Client: The target is the putative HNH nuclease YajD: MEWPARYCAQHKSLEDTADEKKRDYWKYNHITRNRSVSKREQYKFYKTQQWKHLRQLVLDRDYYLCQYCKARGRLTQGNIVDHVVPIEADANGMSDASNLVTCCKSCHQAKTAWEKTYYGTGQSNVLKGSQRLRDVKRIVELIDRQQ

The starting antibody Fv, numbered sequentially along its heavy (HC) and light (LC) chains, is: VH: EVQLQQSGAELVKPGASVKLSCTASGFVSNKQYVHWVKQRPEQGLEWIGRIKPANGDTKYDPKFQGKATITADTSSNTAYLQLSSLTSEDTAVYYCARGYLMQYWGQGTTLTVSS VL: DIVLTQSQKFMSTSVGDRVSVTCKASQNIYSFLAWYQQKPGQSPKALIYSASVRLSGVPDRFTGSGSGTDFTLTISNVQSEDLAEYFCQQMNSNPLTFGGGTKLEIK

Modelled complex:
């Protein structure tokens, strides 16, 4: 079964001319990618052995099942490890295994899209002071209501 | 609820071999590690090794290379520990533990090596 | 091999007290340390992983702390059922290794 288009709302915007693409890439590389020290710290963290151990720990703890699907009563394999509260919204949770869950690609995409609205995460957004949510069932309810 | 049931106590003679088993019930993933741990009162807990049942990938503490062989049968959710050329130093309680965290433990199997 | 040292082999305490069990690693293990409880005649039970995260069903009077080489399991408001031996275990590198254990007696 294919996911509805709404889970793919984060399609790249334009495949325009090479000059426009270079300008967008430059802006992304110099302004968006580096607008916060935490994004650079995130990139470095994901390359560490600490991350590799945490990822395997979480996958194994969750039986390689998507925890967002499990909250909906579905058993779906997952191979992505997601920060429940995104690092951009709480840097203290970056290496915290209690802030990590296994998820499938579809739920990860839907959650990332929801986070842009709820927390103000992502390119060109302003980070909001919204309550940091750690309850997977509550997050799934909010994601589903946004549909 | 994951539960690990280990095979019963063994009394064996030096020089023999023994194969201990650990069967999981409840929901498990073949990608989870199954570990074997030896416990003697004076030496505490010693990690023997582990297996990933999905692909048979094993790792051993070098001290147990040649002594221990860990295998798994995914169809029965059972892991095995074979110990060869038994000596009195192999007398111990042997535990299986499942998961990267060793969060599930079997009840232990007592092995006594005695002439 | 990474050696884990639990310098106190035995500790004695009273119900209601606060007690701390220490574990020192021979090299940096970041936060890849677990704590286990083994009651007499029973198999080990996992309490804490990633140095400070409680497993489900573990009372909140058990807290883990530390990173790097120095780690602590703290039991607040000790209860009589906390009579056990406590082991630390590192998961940073193979072979996985355990501390020598700390036996907690309740007066």
């Amino acid at each position: 079964m294919e996911w509805p288009a709404r889970y793919c709302a984060q399609h790249k915007s334009l495949e325009d001319t090479a000059d426009e693409k270079k300008r967008d890439y430059w802006k992304y590389n110099h302004i968006t990618r580096n607008r916060s020290v935490s994004k650079r710290e995130q990139y470095k963290f994901y390359k560490t052995q600490q991350w590799k151990h945490l990822r395997q720990l979480v996958l194994d703890r969750d039986y390689y099942l998507c925890q967002y699907c499990k909250a909906r009563g579905r058993l779906t394999q997952g191979n992505i490890v997601d920060h429940v509260v995104p690092i951009e919204a709480d840097a203290n949770g970056m290496s915290d295994a209690s802030n990590l869950v296994t998820c499938c690609k579809s739920c990860h995409q839907a959650k990332t899209a929801w986070e842009k609205t709820y927390y103000g995460t992502g390119q060109s957004n302003v980070l909001k002071g919204s309550q940091r949510l750690r309850d997977v069932k509550r997050i799934v309810e909010l994601i589903d209501r946004q549909q | 609820e994951v539960q690990l049931q280990q095979s019963g106590a063994e009394l064996v003679k030096p020089g023999a071999s023994v194969k201990l088993s650990c069967t999981a019930s409840g929901f498990v993933s073949n990608k989870q590690y199954v570990h074997w741990v030896k416990q003697r009162p004076e030496q505490g807990l010693e990690w023997i090794g582990r297996i990933k049942p999905a692909n048979g990938d094993t790792k051993y503490d070098p001290k147990f290379q040649g002594k221990a062989t860990i295998t798994a049968d995914t169809s029965s959710n059972t892991a095995y520990l074979q110990l060869s050329s038994l000596t009195s130093e192999d007398t111990a309680v042997y535990y299986c533990a499942r998961g990267y965290l060793m969060q599930y433990w079997g009840q232990g199997t007592t092995l006594t090596v005695s002439s | 091999d990474i050696v884990l040292t639990q310098s106190q082999k035995f500790m004695s305490t009273s119900v209601g007290d606060r007690v701390s069990v220490t574990c020192k690693a021979s090299q940096n293990i970041y936060s890849f340390l677990a704590w286990y409880q083994q009651k007499p005649g029973q198999s080990p039970k996992a309490l804490i992983y990633s140095a400070s995260v409680r497993l489900s069903g573990v009372p909140d009077r058990f807290t883990g702390s530390g990173s790097g080489t120095d780690f602590t399991l703290t039991i607040s408001n000790v209860q009589s059922e906390d009579l056990a031996e406590y082991f630390c275990q590192q998961m940073n590198s193979n072979p996985l290794t355990f501390g020598g254990g700390t036996k907690l007696e309740i007066k």

Consultant: All structures and outcomes here are computed predictions, not laboratory measurements.

Client: Would HC F27I + LC Y30R be a step backward?

Consultant: Yes, predicted binding worsens. HC F27, in CDR-H1, rests against target Y63 and L65, while LC Y30, in CDR-L1, has no steady partner. The variant cannot be placed reliably. Losing the phenylalanine ring may matter, but the swaps cannot be judged separately. The starting Fv remains the working design.

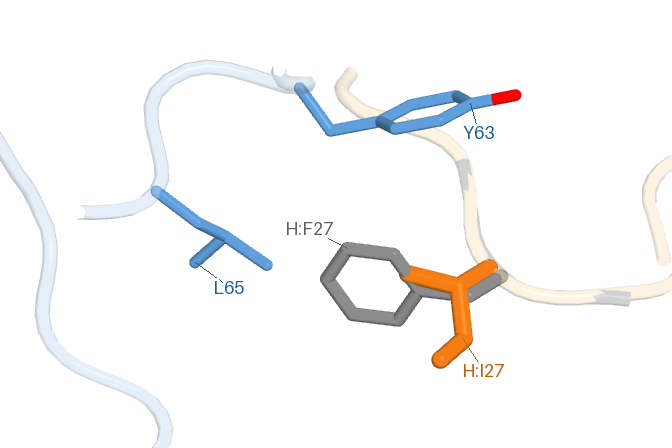
HC F27I overlaid on the earlier pose, with the old side chain gray, the new one orange, and target Y63 and L65 blue. In every panel, a dashed line is a polar contact in that particular model; the discussion ignores those that don't recur across predictions.

Client: Does HC Y100P leave binding intact?

Consultant: No, it impairs modelled binding. This CDR-H3 tyrosine lies against target Q56, L57 and D60, hydrogen-bonding to H53 and, through its backbone, to D60. Proline lacks both the aromatic ring and the backbone NH, which may explain why no dependable pose emerges.

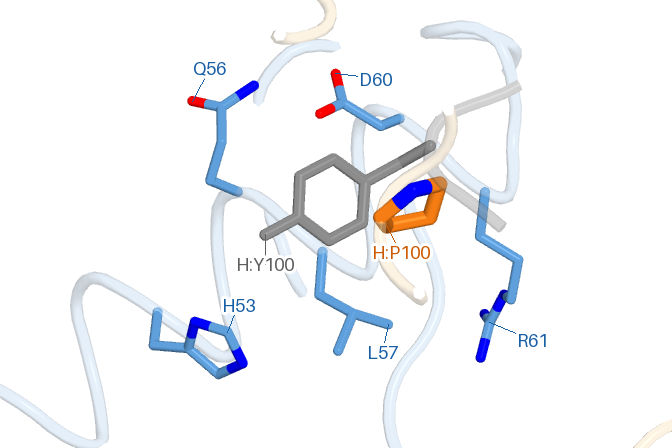
HC Y100P beside target H53, Q56, L57 and D60.

Client: Would HC Y100E bind more weakly than the working design, or more strongly?

Consultant: More weakly, the prediction suggests, and its placement is uncertain. Glutamate keeps the backbone NH, so the missing tyrosine side chain is the likelier common problem. A negative charge near target D60 could add to it. Tyrosine stays.

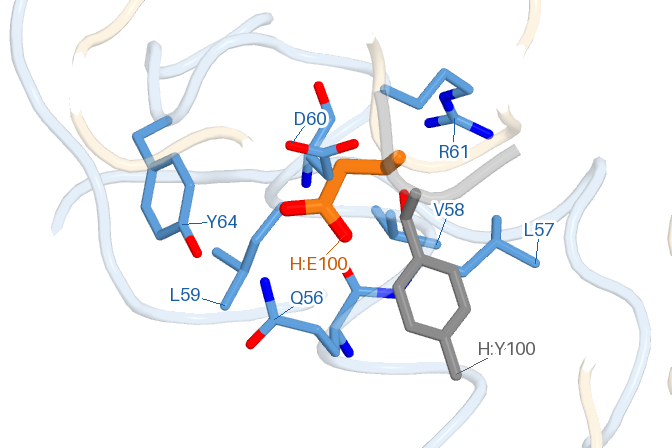
HC Y100E overlaid on the earlier pose, near target Q56, L57 and D60.

Client: Give me a call on HC Q103M: keep, cut, or indifferent?

Consultant: Keep; predicted binding improves. The CDR-H3 glutamine grazes target D60 and R61, and methionine only brushes R61, which explains little. However, the pose shifts: HC S29 and Q32 now meet target Y64, and LC Y30 reaches target F45. HC Q32 loses its packing against target Y63, as does HC Y100 against target D60. The benefit may come from this repositioning.

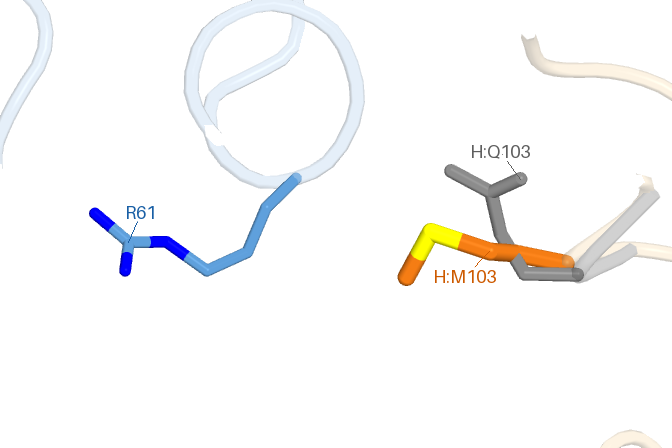
HC Q103M near target R61, with the old binder overlaid on the new pose.

Client: Would HC Q32N set the new working design back?

Consultant: Yes, computed binding worsens sharply. The CDR-H1 glutamine hydrogen-bonds to the backbone of target D60 and leans on Y64. Asparagine yields no trustworthy pose. It offers the same amide on a chain one carbon shorter, so reach probably matters, and glutamine stays.

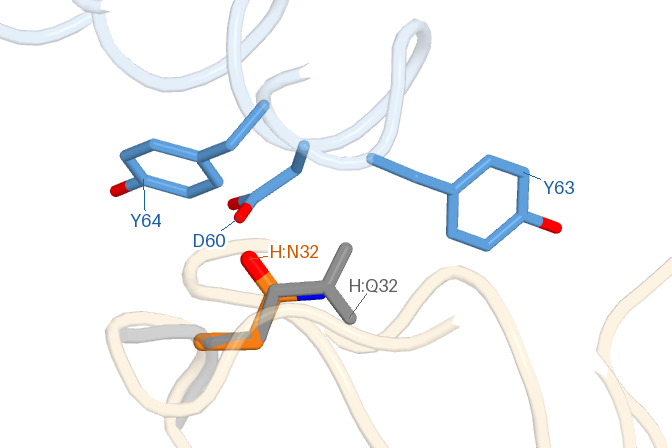
HC Q32N overlaid on the earlier pose, near target D60, Y63 and Y64.

Client: Does binding survive LC Y30L?

Consultant: Yes, it is essentially untouched in the prediction. Leucine covers target F45 and Y46 as tyrosine does, suggesting that a nonpolar surface suffices against these rings. With no gain, the working design retains tyrosine.

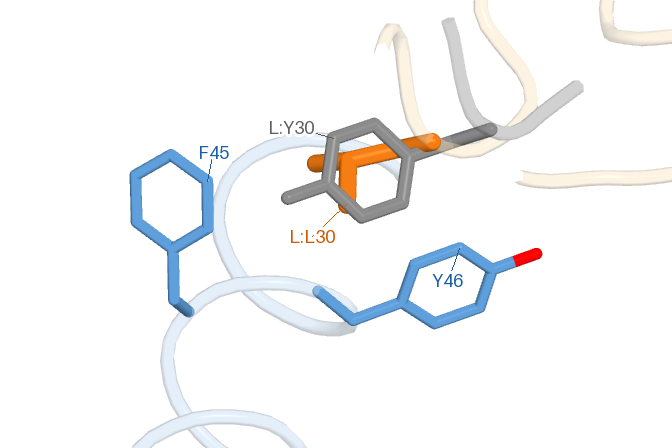
LC Y30L beside target F45 and Y46.

Client: Would the LC Y49H design bind more weakly or more strongly?

Consultant: Probably neither; modelled binding is roughly equal. Either ring at this framework position sits against target L57, so the smaller, more polar histidine seems adequate. The swap is not carried forward.

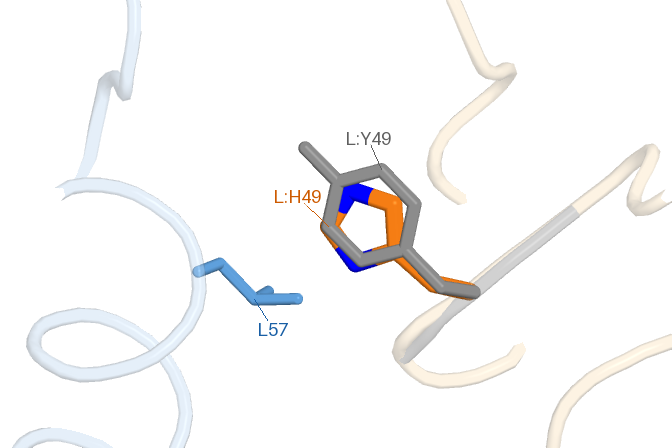
LC Y49H near target L57, with the old binder overlaid on the new pose.

Client: Keep, cut, or indifferent on LC S31D?

Consultant: Keep; binding is expected to improve. The CDR-L1 serine only skims target Y46, whereas aspartate packs against it and forms a hydrogen bond. A carboxylate reaches farther and is a good acceptor for a tyrosine hydroxyl, which plausibly explains the gain.

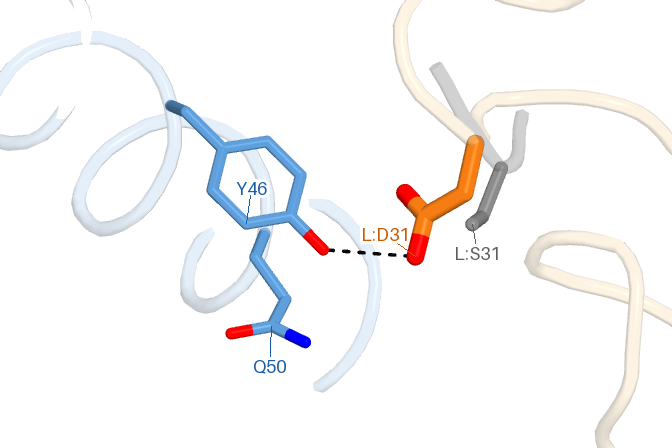
LC S31D beside target Y46 and Q50.

Client: Would HC S29D + HC L101F be a step backward?

Consultant: Yes, a large one in predicted binding, so both are dropped. HC S29 contacts target Y64, and HC L101, in CDR-H3, makes a hydrophobic contact with target L57. The variant has no convincing placement. The added charge, the added bulk or both could be responsible.

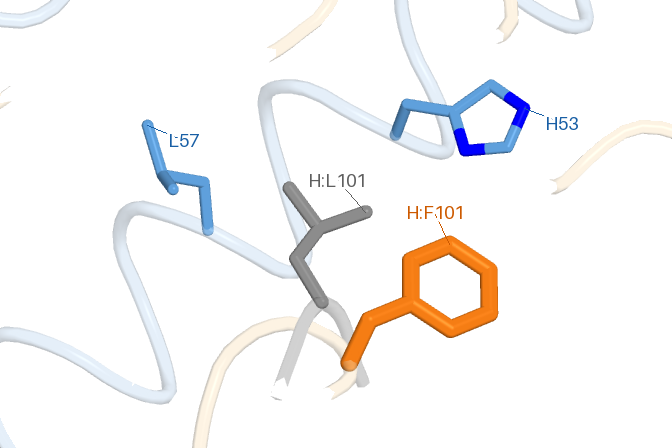
HC L101F overlaid on the earlier pose, near target H53 and L57.

Client: Does HC K31V leave binding intact?

Consultant: No, it severely impairs computed binding. Valine at this CDR-H1 position still touches target Y64, as lysine does, but the pose shifts and HC Y104 loses its hydrogen bond to target Y63. A short, branched side chain may seat the loop differently, though the contacts hardly explain so large a drop. Lysine stays.

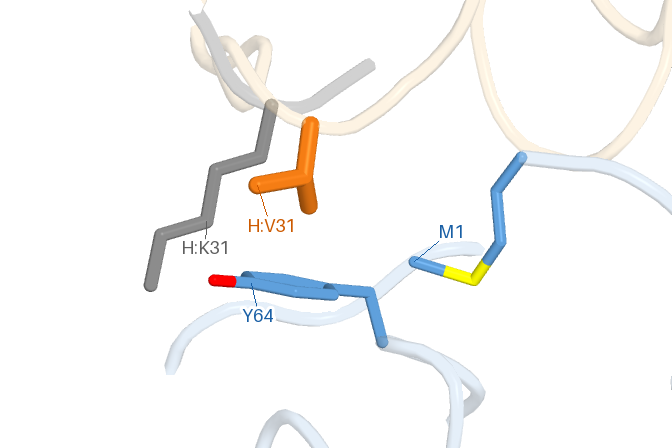
HC K31V near target M1 and Y64, with the old binder overlaid on the new pose.

Client: Is HC Y104F weaker or stronger than the working design?

Consultant: Probably neither; the predictions are about level, so it is not adopted. Phenylalanine at this CDR-H3 position keeps the packing against target Y63 and gives up the hydrogen bond. That bond therefore looks dispensable, and its loss is unlikely to explain HC K31V by itself.

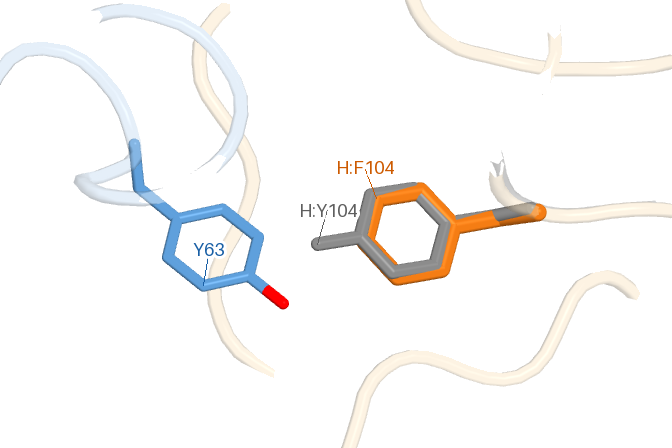
HC Y104F near target Y63, with the old binder overlaid on the new pose.

Client: What is your call on LC F32H + LC L55Y?

Consultant: Cut; modelled binding is far worse, with no reliable pose. LC F32, in CDR-L1, spans target Y46, Q49, Q50 and H53, while LC L55, in CDR-L2, scarcely reaches target L57. A more polar ring might weaken that broad contact, or tyrosine might crowd its neighbors; this pair cannot tell us which.

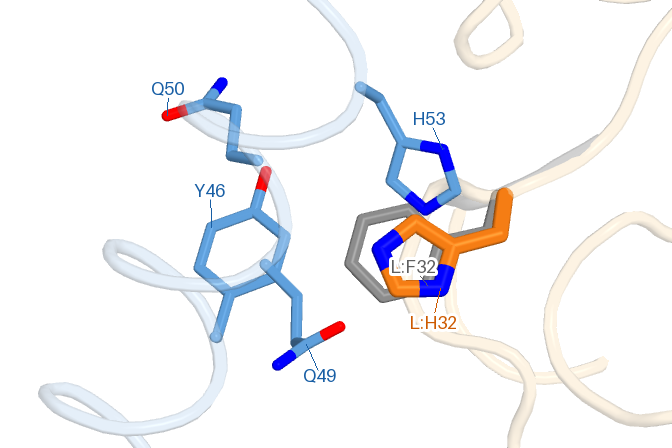
LC F32H overlaid on the earlier pose, near target Y46, Q49, Q50 and H53.

Client: Would HC Y104W be a step backward?

Consultant: No, a predicted step forward, and it joins the working design. Tryptophan gives up the hydrogen bond to target Y63 but lies against both Y63 and D60. HC Y100 also recovers the hydrogen bond to target H53 seen in the starting design. Since phenylalanine is neutral here, the larger ring surface probably supplies the benefit.

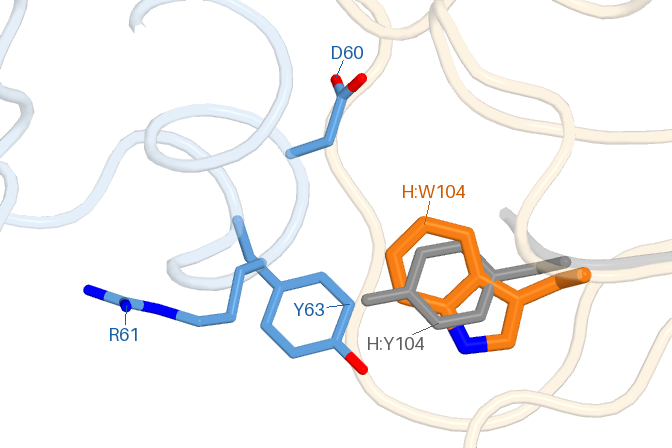
HC Y104W beside target D60, R61 and Y63.

Client: Does binding hold up with HC G99A?

Consultant: No, it is expected to fall steeply. This CDR-H3 glycine sits just within reach of target D60, and alanine leaves the complex without a credible pose. There may be no room for a methyl group, or the loop may need glycine's backbone freedom. Glycine stays.

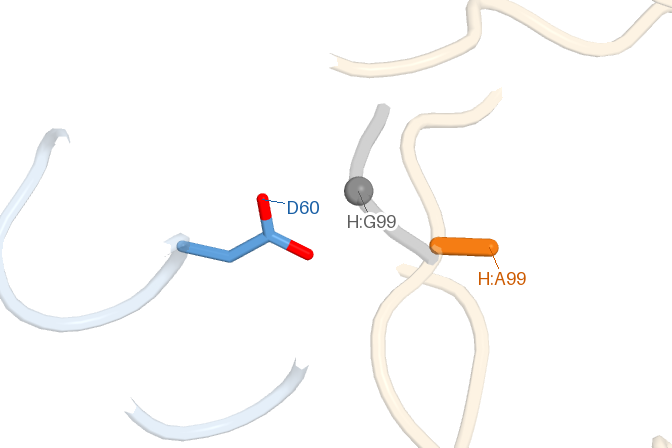
HC G99A overlaid on the earlier pose, near target D60.

Client: Would HC G99A + HC Y100S bind more weakly or more strongly?

Consultant: Much more weakly, by the prediction, so neither is kept. In the working design, HC Y100 lies along target K52, H53 and Q56, with hydrogen bonds to H53 and D60. The variant cannot be positioned with confidence. Serine removes the ring, but alanine alone is already very damaging, so serine's share is unknown.

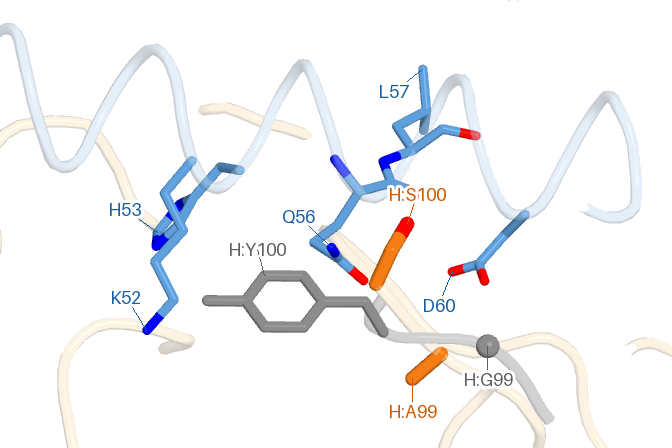
HC G99A + HC Y100S overlaid on the earlier pose, near target K52, H53, Q56 and D60.

Client: Keep, cut, or indifferent on HC K52R + LC M91Y?

Consultant: Keep both; computed binding improves. In CDR-H2, lysine has no consistent contact, whereas arginine hydrogen-bonds to target Y64. In CDR-L3, methionine's backbone hydrogen bond to target H53 gives way to tyrosine packing against that histidine. HC Q32 also gains packing against target D60, while HC Y100 leaves target K52. Arginine's reach and tyrosine's ring could each help, but neither can be credited alone.

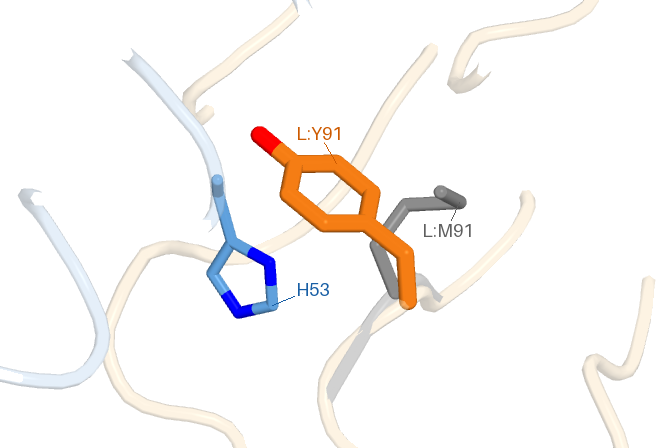
LC M91Y near target H53, with the old binder overlaid on the new pose.

Client: Would HC G99F + LC F32I set this binder back?

Consultant: Yes, predicted binding worsens greatly, and no clear pose remains. A bulky ring replaces the glycine near target D60, where even alanine fares badly, and the LC loses its ring across target Y46, Q49, Q50 and H53. Either could do the harm, and both are dropped.

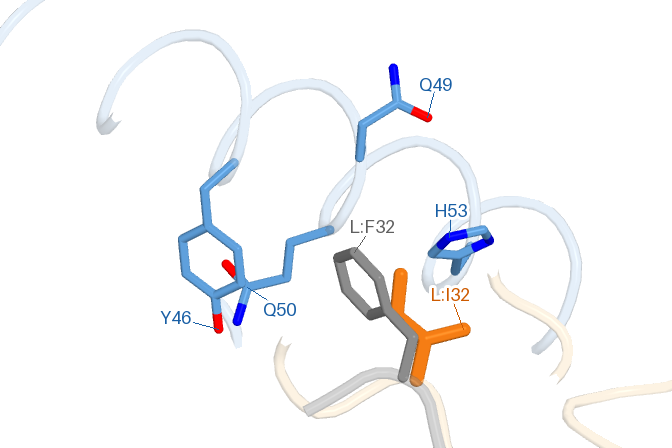
LC F32I overlaid on the earlier pose, near target Y46, Q49, Q50 and H53.

Client: Which design comes out best overall?

Consultant: The one carrying HC K52R + HC Q103M + HC Y104W + LC S31D + LC M91Y. It is predicted to bind far better than the start, with a confidently modelled interface. Its sequence is: VH: EVQLQQSGAELVKPGASVKLSCTASGFVSNKQYVHWVKQRPEQGLEWIGRIRPANGDTKYDPKFQGKATITADTSSNTAYLQLSSLTSEDTAVYYCARGYLMMWWGQGTTLTVSS VL: DIVLTQSQKFMSTSVGDRVSVTCKASQNIYDFLAWYQQKPGQSPKALIYSASVRLSGVPDRFTGSGSGTDFTLTISNVQSEDLAEYFCQQYNSNPLTFGGGTKLEIK

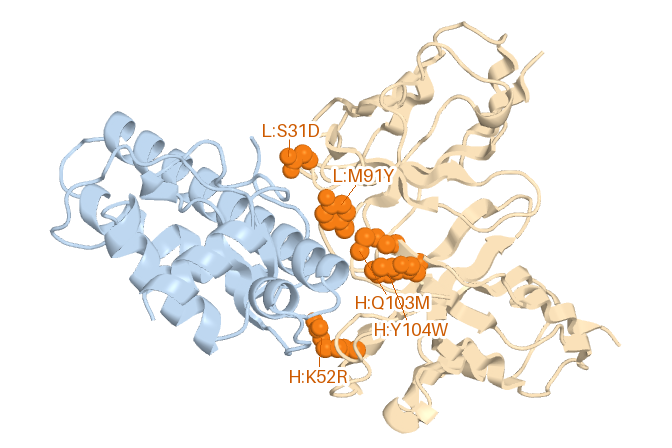
The whole final complex, with the target pale blue, the binder pale orange and the side chains that differ from the start as orange spheres.

Client: What does this target want from a binder?

Consultant: The predictions favor aromatic and hydrophobic cover, supported by well-placed hydrogen bonds. Along the target's helical surface, that means rings at LC 32 and HC 100 around target H53, HC L101 against target L57, and aspartate at LC 31 for target Y46. LC 30 tolerates leucine, and LC 49 histidine.

Around target D60 and the Y63 to L65 loop, they favor tryptophan at HC 104, glutamine's full reach at HC 32 and lysine at HC 31, with HC F27 adding cover and HC M103 perhaps helping indirectly. HC R52 and LC Y91, facing target Y64 and H53 respectively, are favored as a pair.

They argue against enlarging HC G99, shortening HC Q32, putting valine at HC 31, or trading HC Y100 for proline or glutamate. Replacing HC F27, HC L101 or LC F32 also looks risky, though that evidence comes only from paired swaps.